Reading a nanobody interface on a PqqD family chaperone

An asparagine sits in a short loop of our target, just where a strand gives way to a helix, with an amide side chain that can both donate and accept hydrogen bonds. The target is a PqqD family peptide modification chaperone from Metabacillus, possibly one domain of the protein, and the binder is a nanobody, numbered sequentially along its chain.

Target sequence: MINKKPVLDYLINIKKAGKDTYLIRGRESWVLNDVAEEVCMLATGKNTVGEMSKLISTKFNEKENVVQDDIKDLLLYFERENIIKF

Starting nanobody: QVQLQESGGGLVQAGGSLTLSCAVSGLYSILNLMGWFRQAPGKEREFVAAINLKGGSTYYTDSVKGRFTISRDNAKNTVFLQMNSLKPEDTAVYYCAAAYVYVGGKYDDEDEYNYWGQGTQVTVSS

All structures and binding changes here come from computation, and none has been checked by experiment.

The asparagine is the target's N33. The nanobody's CDR1 loop lies against it and the helical face around D70, CDR2 reaches K19 and D34, and CDR3 spans the strand at V31 and the helix at Y77. Substitutions always refer to the binder. Each trial is compared with the parent sequence, meaning the best design so far.

Trial 1 makes Y100W/Y115I in CDR3. Y100 packs against the target's D73, L74 and Y77 and hydrogen-bonds to the D73 backbone, while Y115 also bonds to D73. The pair is predicted to impair binding. Tryptophan keeps the packing, but isoleucine makes no steady contact and both bonds disappear, so losing the tyrosine hydroxyls may be the cost.

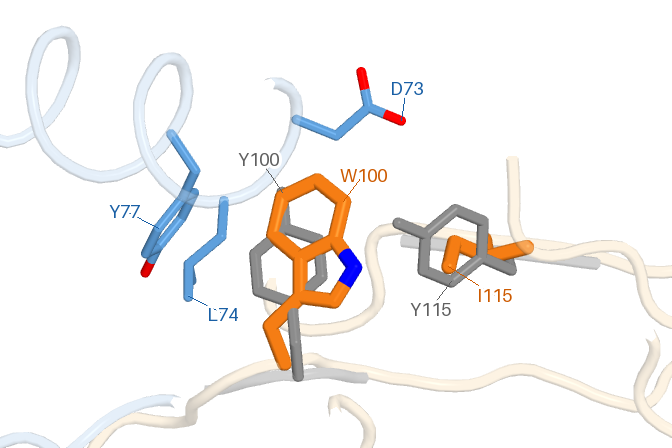
Y100W/Y115I beside target D73, L74 and Y77, with old side chains gray, new ones orange and target residues blue. The close-ups each come from a single predicted structure, whose polar contacts are dashed; the text follows the consensus of the predictions, so the two can differ.

Trial 2 is L27I/Y102R/G104S/Y115H. In CDR1, L27 rests on the target's E62, V66, V67 and D70. Y102 lies on target V31 and pairs with its backbone, G104 grazes that strand, and Y115 bonds to D73. Predicted affinity decreases. I27 and R102 preserve the old contacts and S104 adds little, but H115 hardly reaches D73 and Y100 loses its bond there. Weaker anchoring at D73 is again a possible cause.

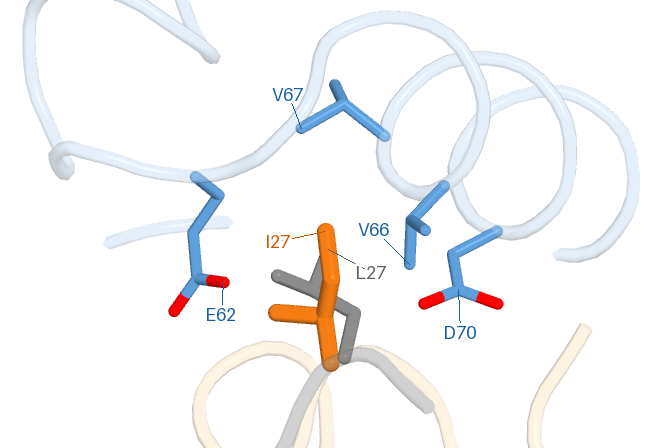
L27I with target E62, V66, V67 and D70.

Trial 3 introduces N32K/G104R. The binder's N32 bonds to the backbone of target V31 and leans on N33, while G104 only brushes the strand. This variant is predicted to bind more weakly. Yet K32 forms a salt bridge with target D20, and R104 packs on target Y22 and pairs with the S29 backbone. The V31 bond goes, as does some CDR1 packing on the helical face, and these losses may outweigh the gains.

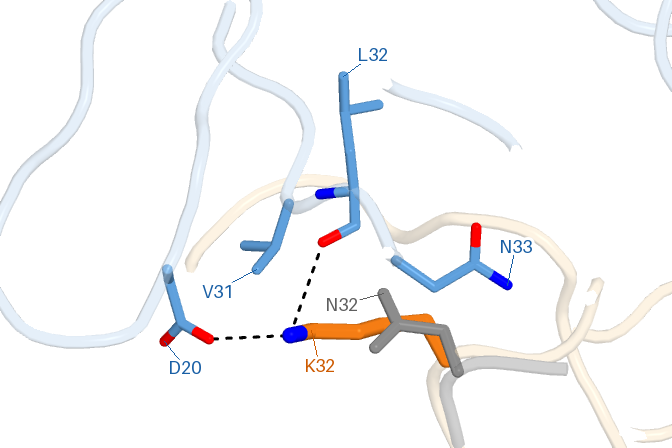
N32K among target D20, V31, L32 and N33.

Trial 4 combines V103T/G104R at two CDR3 positions that only skim the target strand from S29 to V31. The modelled interface improves greatly, and this becomes the parent sequence. T103 remains peripheral, whereas R104 lies across target Y22, S29 and V31 and pairs with the S29 backbone. Arginine's long chain and flat guanidinium group plausibly cover a surface glycine leaves bare, although neither substitution is tested alone.

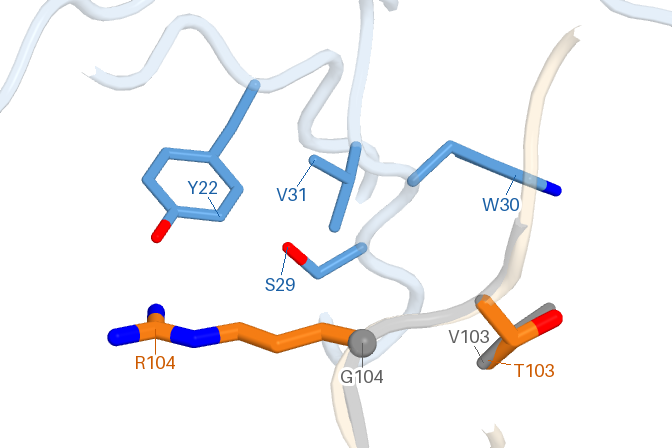
G104R and V103T near target Y22, S29, W30 and V31.

Trial 5 makes G26S/N32F/Y102H/R104K. G26 sits lightly by the target's V66 and D70, while N32, Y102 and R104 all hydrogen-bond to the strand's backbone. The set is predicted to diminish binding sharply. No reliable pose emerges, so there are no new contacts to interpret. Phenylalanine cannot make asparagine's side-chain hydrogen bonds, but that is only one candidate explanation.

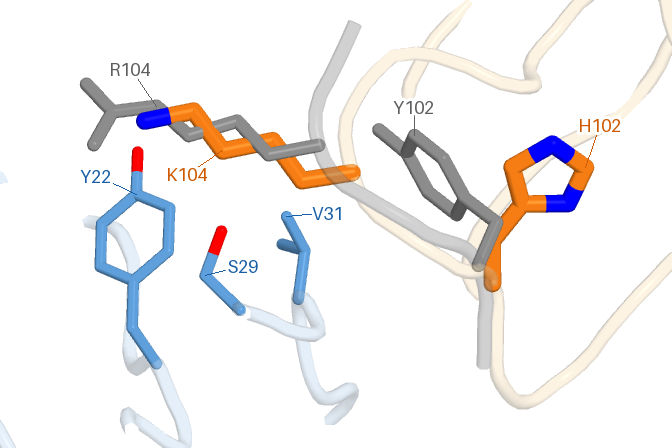
R104K and Y102H with target Y22, S29 and V31.

Trial 6 tests Y100W/V101L. Y100 holds the helix at D73, L74 and Y77, and V101 nestles among the target's hydrophobic W30, L32, L74, Y77 and F78. Here the modelled interface deteriorates. Both larger residues keep most of the packing, but hydrogen bonds from Y100 and Y115 to D73 and from the binder's Q1 to D70 vanish. Extra bulk may hold the nanobody slightly off the helix.

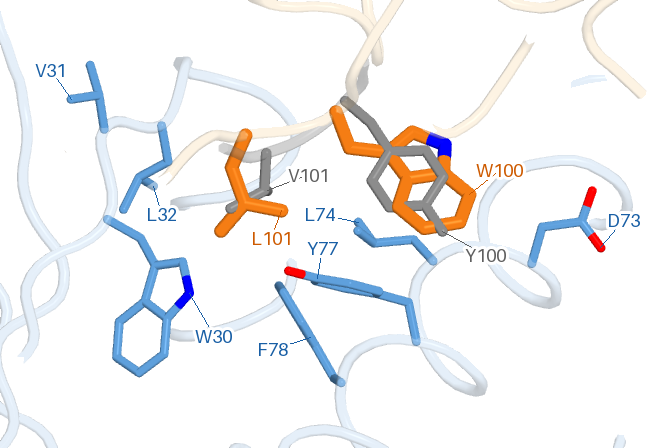
V101L and Y100W against target W30, V31, L32, D73, L74, Y77 and F78.

Trial 7 is K54S/Y102I. In CDR2, K54 forms a salt bridge with the target's D34 and bonds to the K19 backbone, while Y102 covers V31. Predicted affinity decreases steeply. I102 keeps the V31 contacts, but S54 has no lasting partner and R104 loses some packing. Serine is short and neutral, so the missing salt bridge is a likely contributor, though branching at position 102 could also matter.

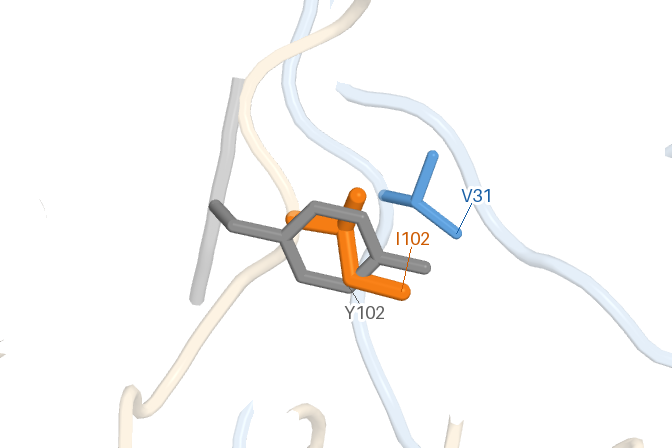
Y102I next to target V31.

Trial 8 brings together G26N/L27N/I30L/Y102W. G26 is marginal, L27 covers the target's E62, V66, V67 and D70, I30 packs against D70, I71 and L74, and Y102 lies on V31. The variant is predicted to bind much more weakly. N26 finds no stable contact, N27 touches only D70, and L30 leaves I71 and L74 for V35, while W102 keeps the strand contacts. Uncovering the hydrophobic helical face probably outweighs N27's hydrogen bond to D70.

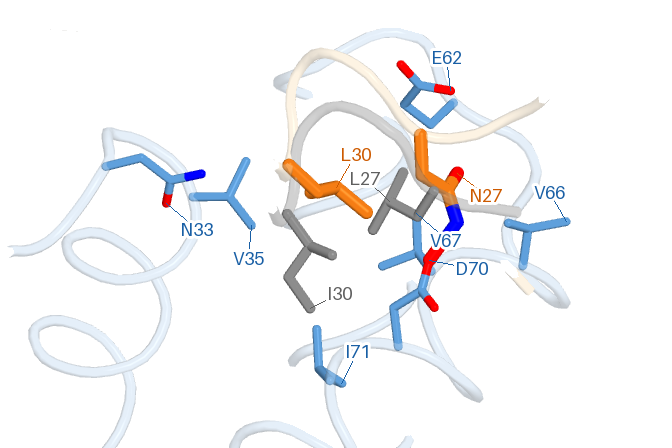
I30L and L27N with target N33, V35, E62, V66, V67, D70 and I71.

Trial 9 changes one CDR1 residue, L31F. The leucine contacts the target through a backbone hydrogen bond to N33. The substitution is predicted to impair binding severely. That bond survives, but the binder's Q1 and V2 release D70, and L27 leaves V66. Since the losses occur elsewhere, leucine may help shape CDR1 in a way the ring cannot.

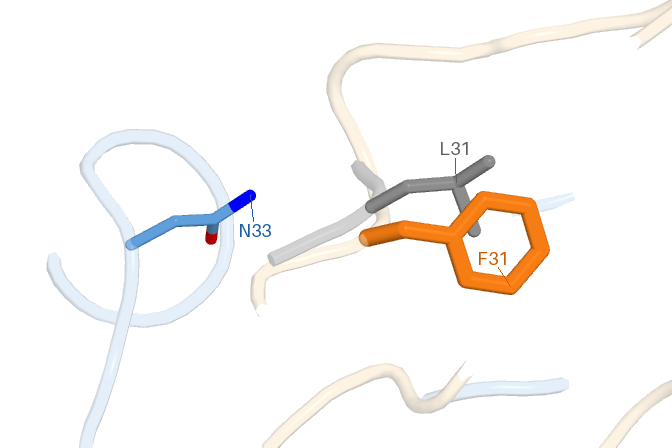
L31F beside target N33.

Trial 10 makes I30S/Y102F/R104S/Y115R. I30 packs on the target's D70, I71 and L74, Y102 and R104 cover the strand, and Y115 bonds to D73. The modelled interface deteriorates markedly. F102 keeps its contacts and the new serines hydrogen-bond to target D70 and S29, but packing on I71, L74 and Y22 is gone, and R115 scarcely meets D73. Exposed hydrogen bonds compete with water and probably repay little of the lost burial.

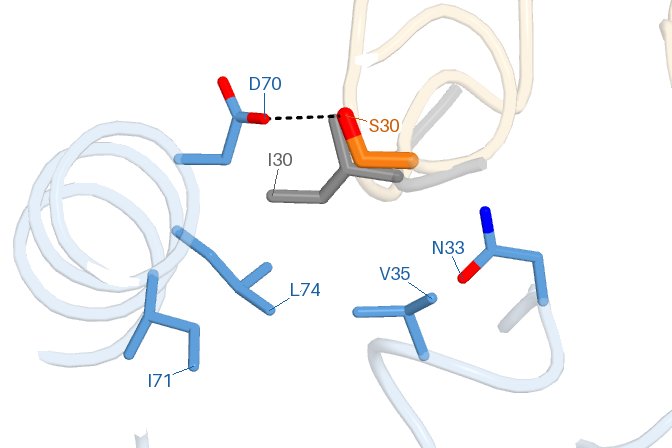
I30S near target N33, V35, D70, I71 and L74.

Trial 11 is Y102M alone, replacing the ring that rests on target V31 at a position paired with its backbone. It is predicted to boost binding and joins the parent sequence. Methionine keeps both interactions, while CDR1 resettles: the binder's S29 pairs with the backbone of D34 and V35, and I30 packs on V35. Both give up bonds to N33, and Y100 loses its bond to D73. A flexible, unbranched side chain may permit this seating, but the local contacts do not explain the gain.

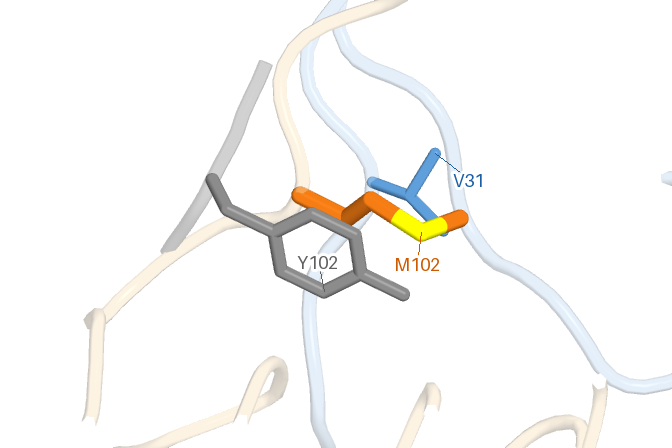
Y102M against target V31.

Trial 12 introduces S29G/N52T/G55S/V101A. The binder's S29 pairs with target D34 and V35, N52 bonds to D20, G55 grazes D20, and V101 packs on W30, L32 and Y77. Predicted affinity increases, and all four substitutions are carried forward. G29 now pairs with the backbone of V35 and A36. T52 loses the D20 bond, S55 stays marginal, and A101 retains only W30, which T103 now packs against too. Glycine may let CDR1 settle against the start of the helix, though the credit cannot be divided.

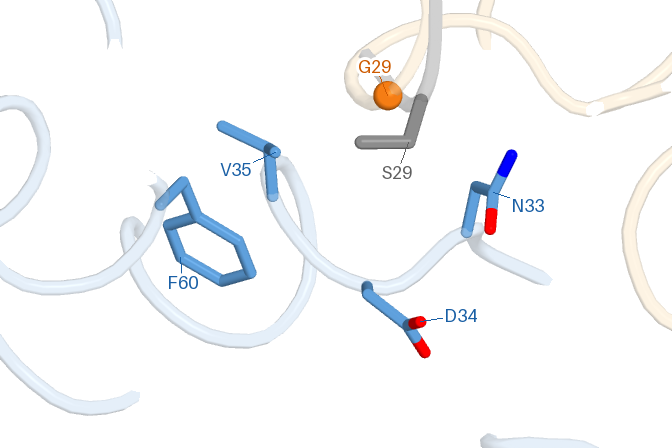
S29G with target N33, D34, V35 and F60.

Trial 13 tests G29Y, at the glycine paired with the target's V35 and A36. The change is predicted to diminish binding greatly. Tyrosine packs on target E62, but the backbone pairing is lost, along with T103's contact with W30. Serine and glycine both allow pairing with this stretch, so the close approach seems to need a small residue.

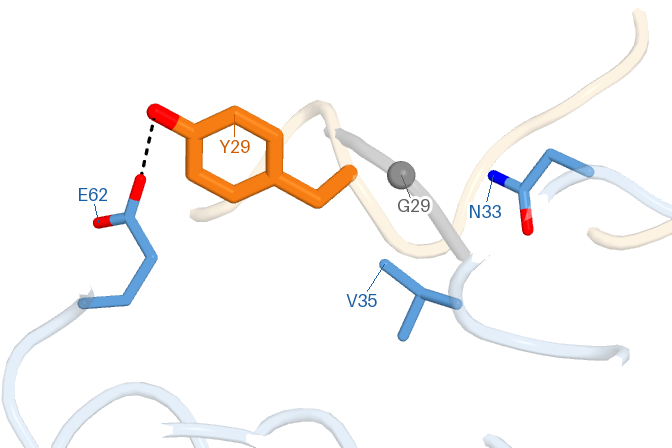
G29Y near target N33, V35 and E62.

Trial 14 is L27K/G29A/L31P/Y100N. L27 packs on the target's V35, E62, V67 and D70, G29 and L31 make backbone bonds around the N33 loop, and Y100 covers L74 and Y77. This design is predicted to bind far more weakly. The pose shifts: K27 has no steady contact, A29 and P31 make only glancing ones, and N100 moves to N33. Proline lacks a backbone NH, and polar residues replace two hydrophobic anchors, so several causes are plausible.

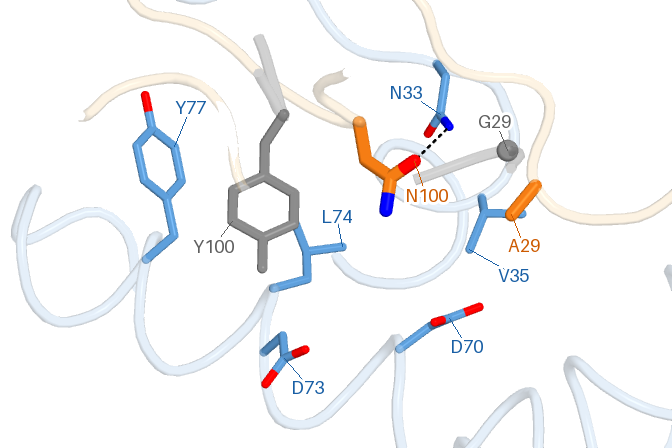
Y100N and G29A with target N33, V35, D70, D73, L74 and Y77.

Trial 15 makes L27Y/G29D/L31P/L53F. The three CDR1 residues hold the helical face and the stretch from N33 to A36, while L53 in CDR2 only brushes N33. Predicted affinity decreases drastically. The complex cannot be placed with confidence, so we can only suspect crowding, a constrained backbone, or repulsion between the new aspartate and the target's nearby acids.

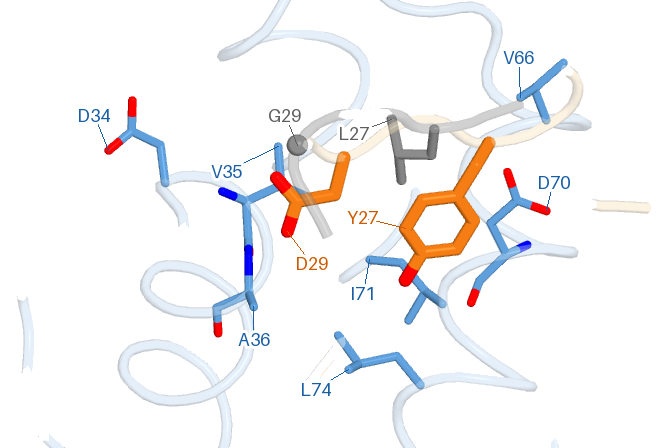
L27Y and G29D laid onto the parent's pose, with target D34, V35, A36, V66, D70, I71 and L74.

Trial 16 combines K54E/Y100E/A101E/Y115H. K54 bridges to the target's D34, Y100 covers L74 and Y77, A101 touches W30, and Y115 now only grazes D73. Together they are predicted to impair binding heavily. Without a dependable pose the reason is uncertain, but the glutamates would put negative charge beside D34 and against hydrophobic surface.

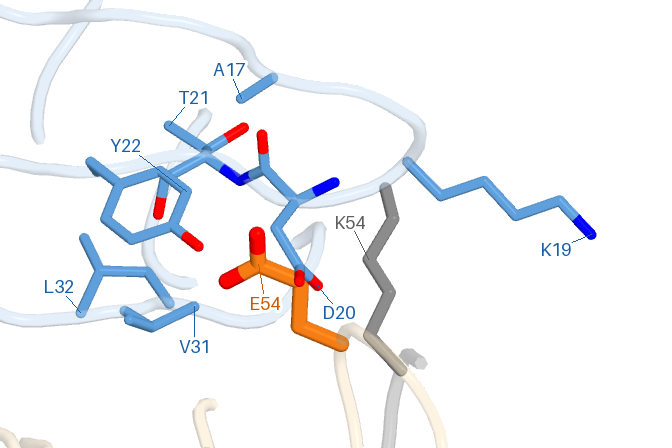
K54E laid onto the parent's pose, with target A17, K19, D20, T21, Y22, V31 and L32.

Trial 17 tests Y28N/L31V in CDR1. Y28 lightly touches the target's N33, and L31 bonds to it through the backbone. The modelled interface deteriorates badly, and no trustworthy pose is found. Neither old side chain packs much on the target, so their role may be to support the loop itself.

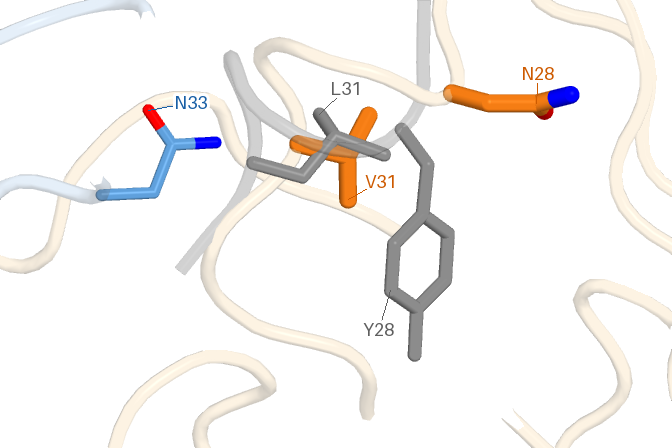
Y28N and L31V beside target N33.

The best design overall comes from trial 12 and carries S29G/N52T/G55S/V101A/Y102M/V103T/G104R. It has a confidently modelled interface and is predicted to bind much more tightly than the starting nanobody.

Final nanobody: QVQLQESGGGLVQAGGSLTLSCAVSGLYGILNLMGWFRQAPGKEREFVAAITLKSGSTYYTDSVKGRFTISRDNAKNTVFLQMNSLKPEDTAVYYCAAAYAMTRGKYDDEDEYNYWGQGTQVTVSS

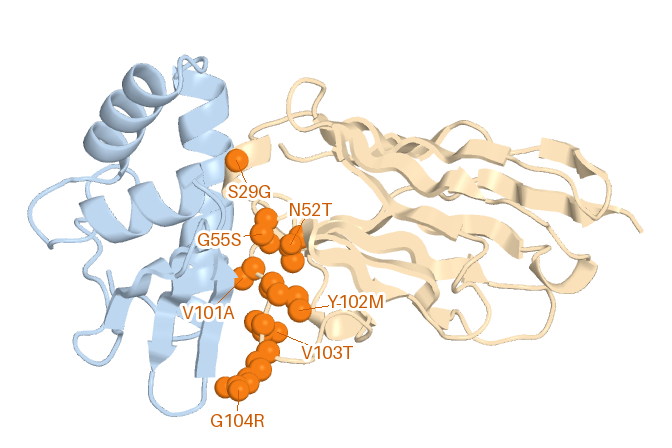
The whole final complex, with the target pale blue, the binder pale orange and side chains that differ from the start as orange spheres.

For this target, the predictions favor backbone pairing flanked by well-fitted hydrophobic side chains. In CDR1, that means L27 and I30 over the helical face around target V35, V67, D70 and L74, and a very small residue at 29 to approach V35 and A36. Leucine at 31 and asparagine at 32 hold the N33 loop and adjoining strand. In CDR2, the positive K54 complements target D34.

In CDR3, they favor tyrosine at 100 over target L74 and Y77, a compact residue at 101 beside W30, and methionine at 102 on V31. The T103/R104 pair accompanies a large predicted gain, although R104's contacts do not persist in the final model.

The clearest things to avoid are aromatic rings at 29 and 31, each tested alone. Combined substitutions also argue against proline at 31, polar replacements at 27, 30 or 100, tryptophan at 100, loss of the positive charge at 54, and added acidic residues facing this already acidic site.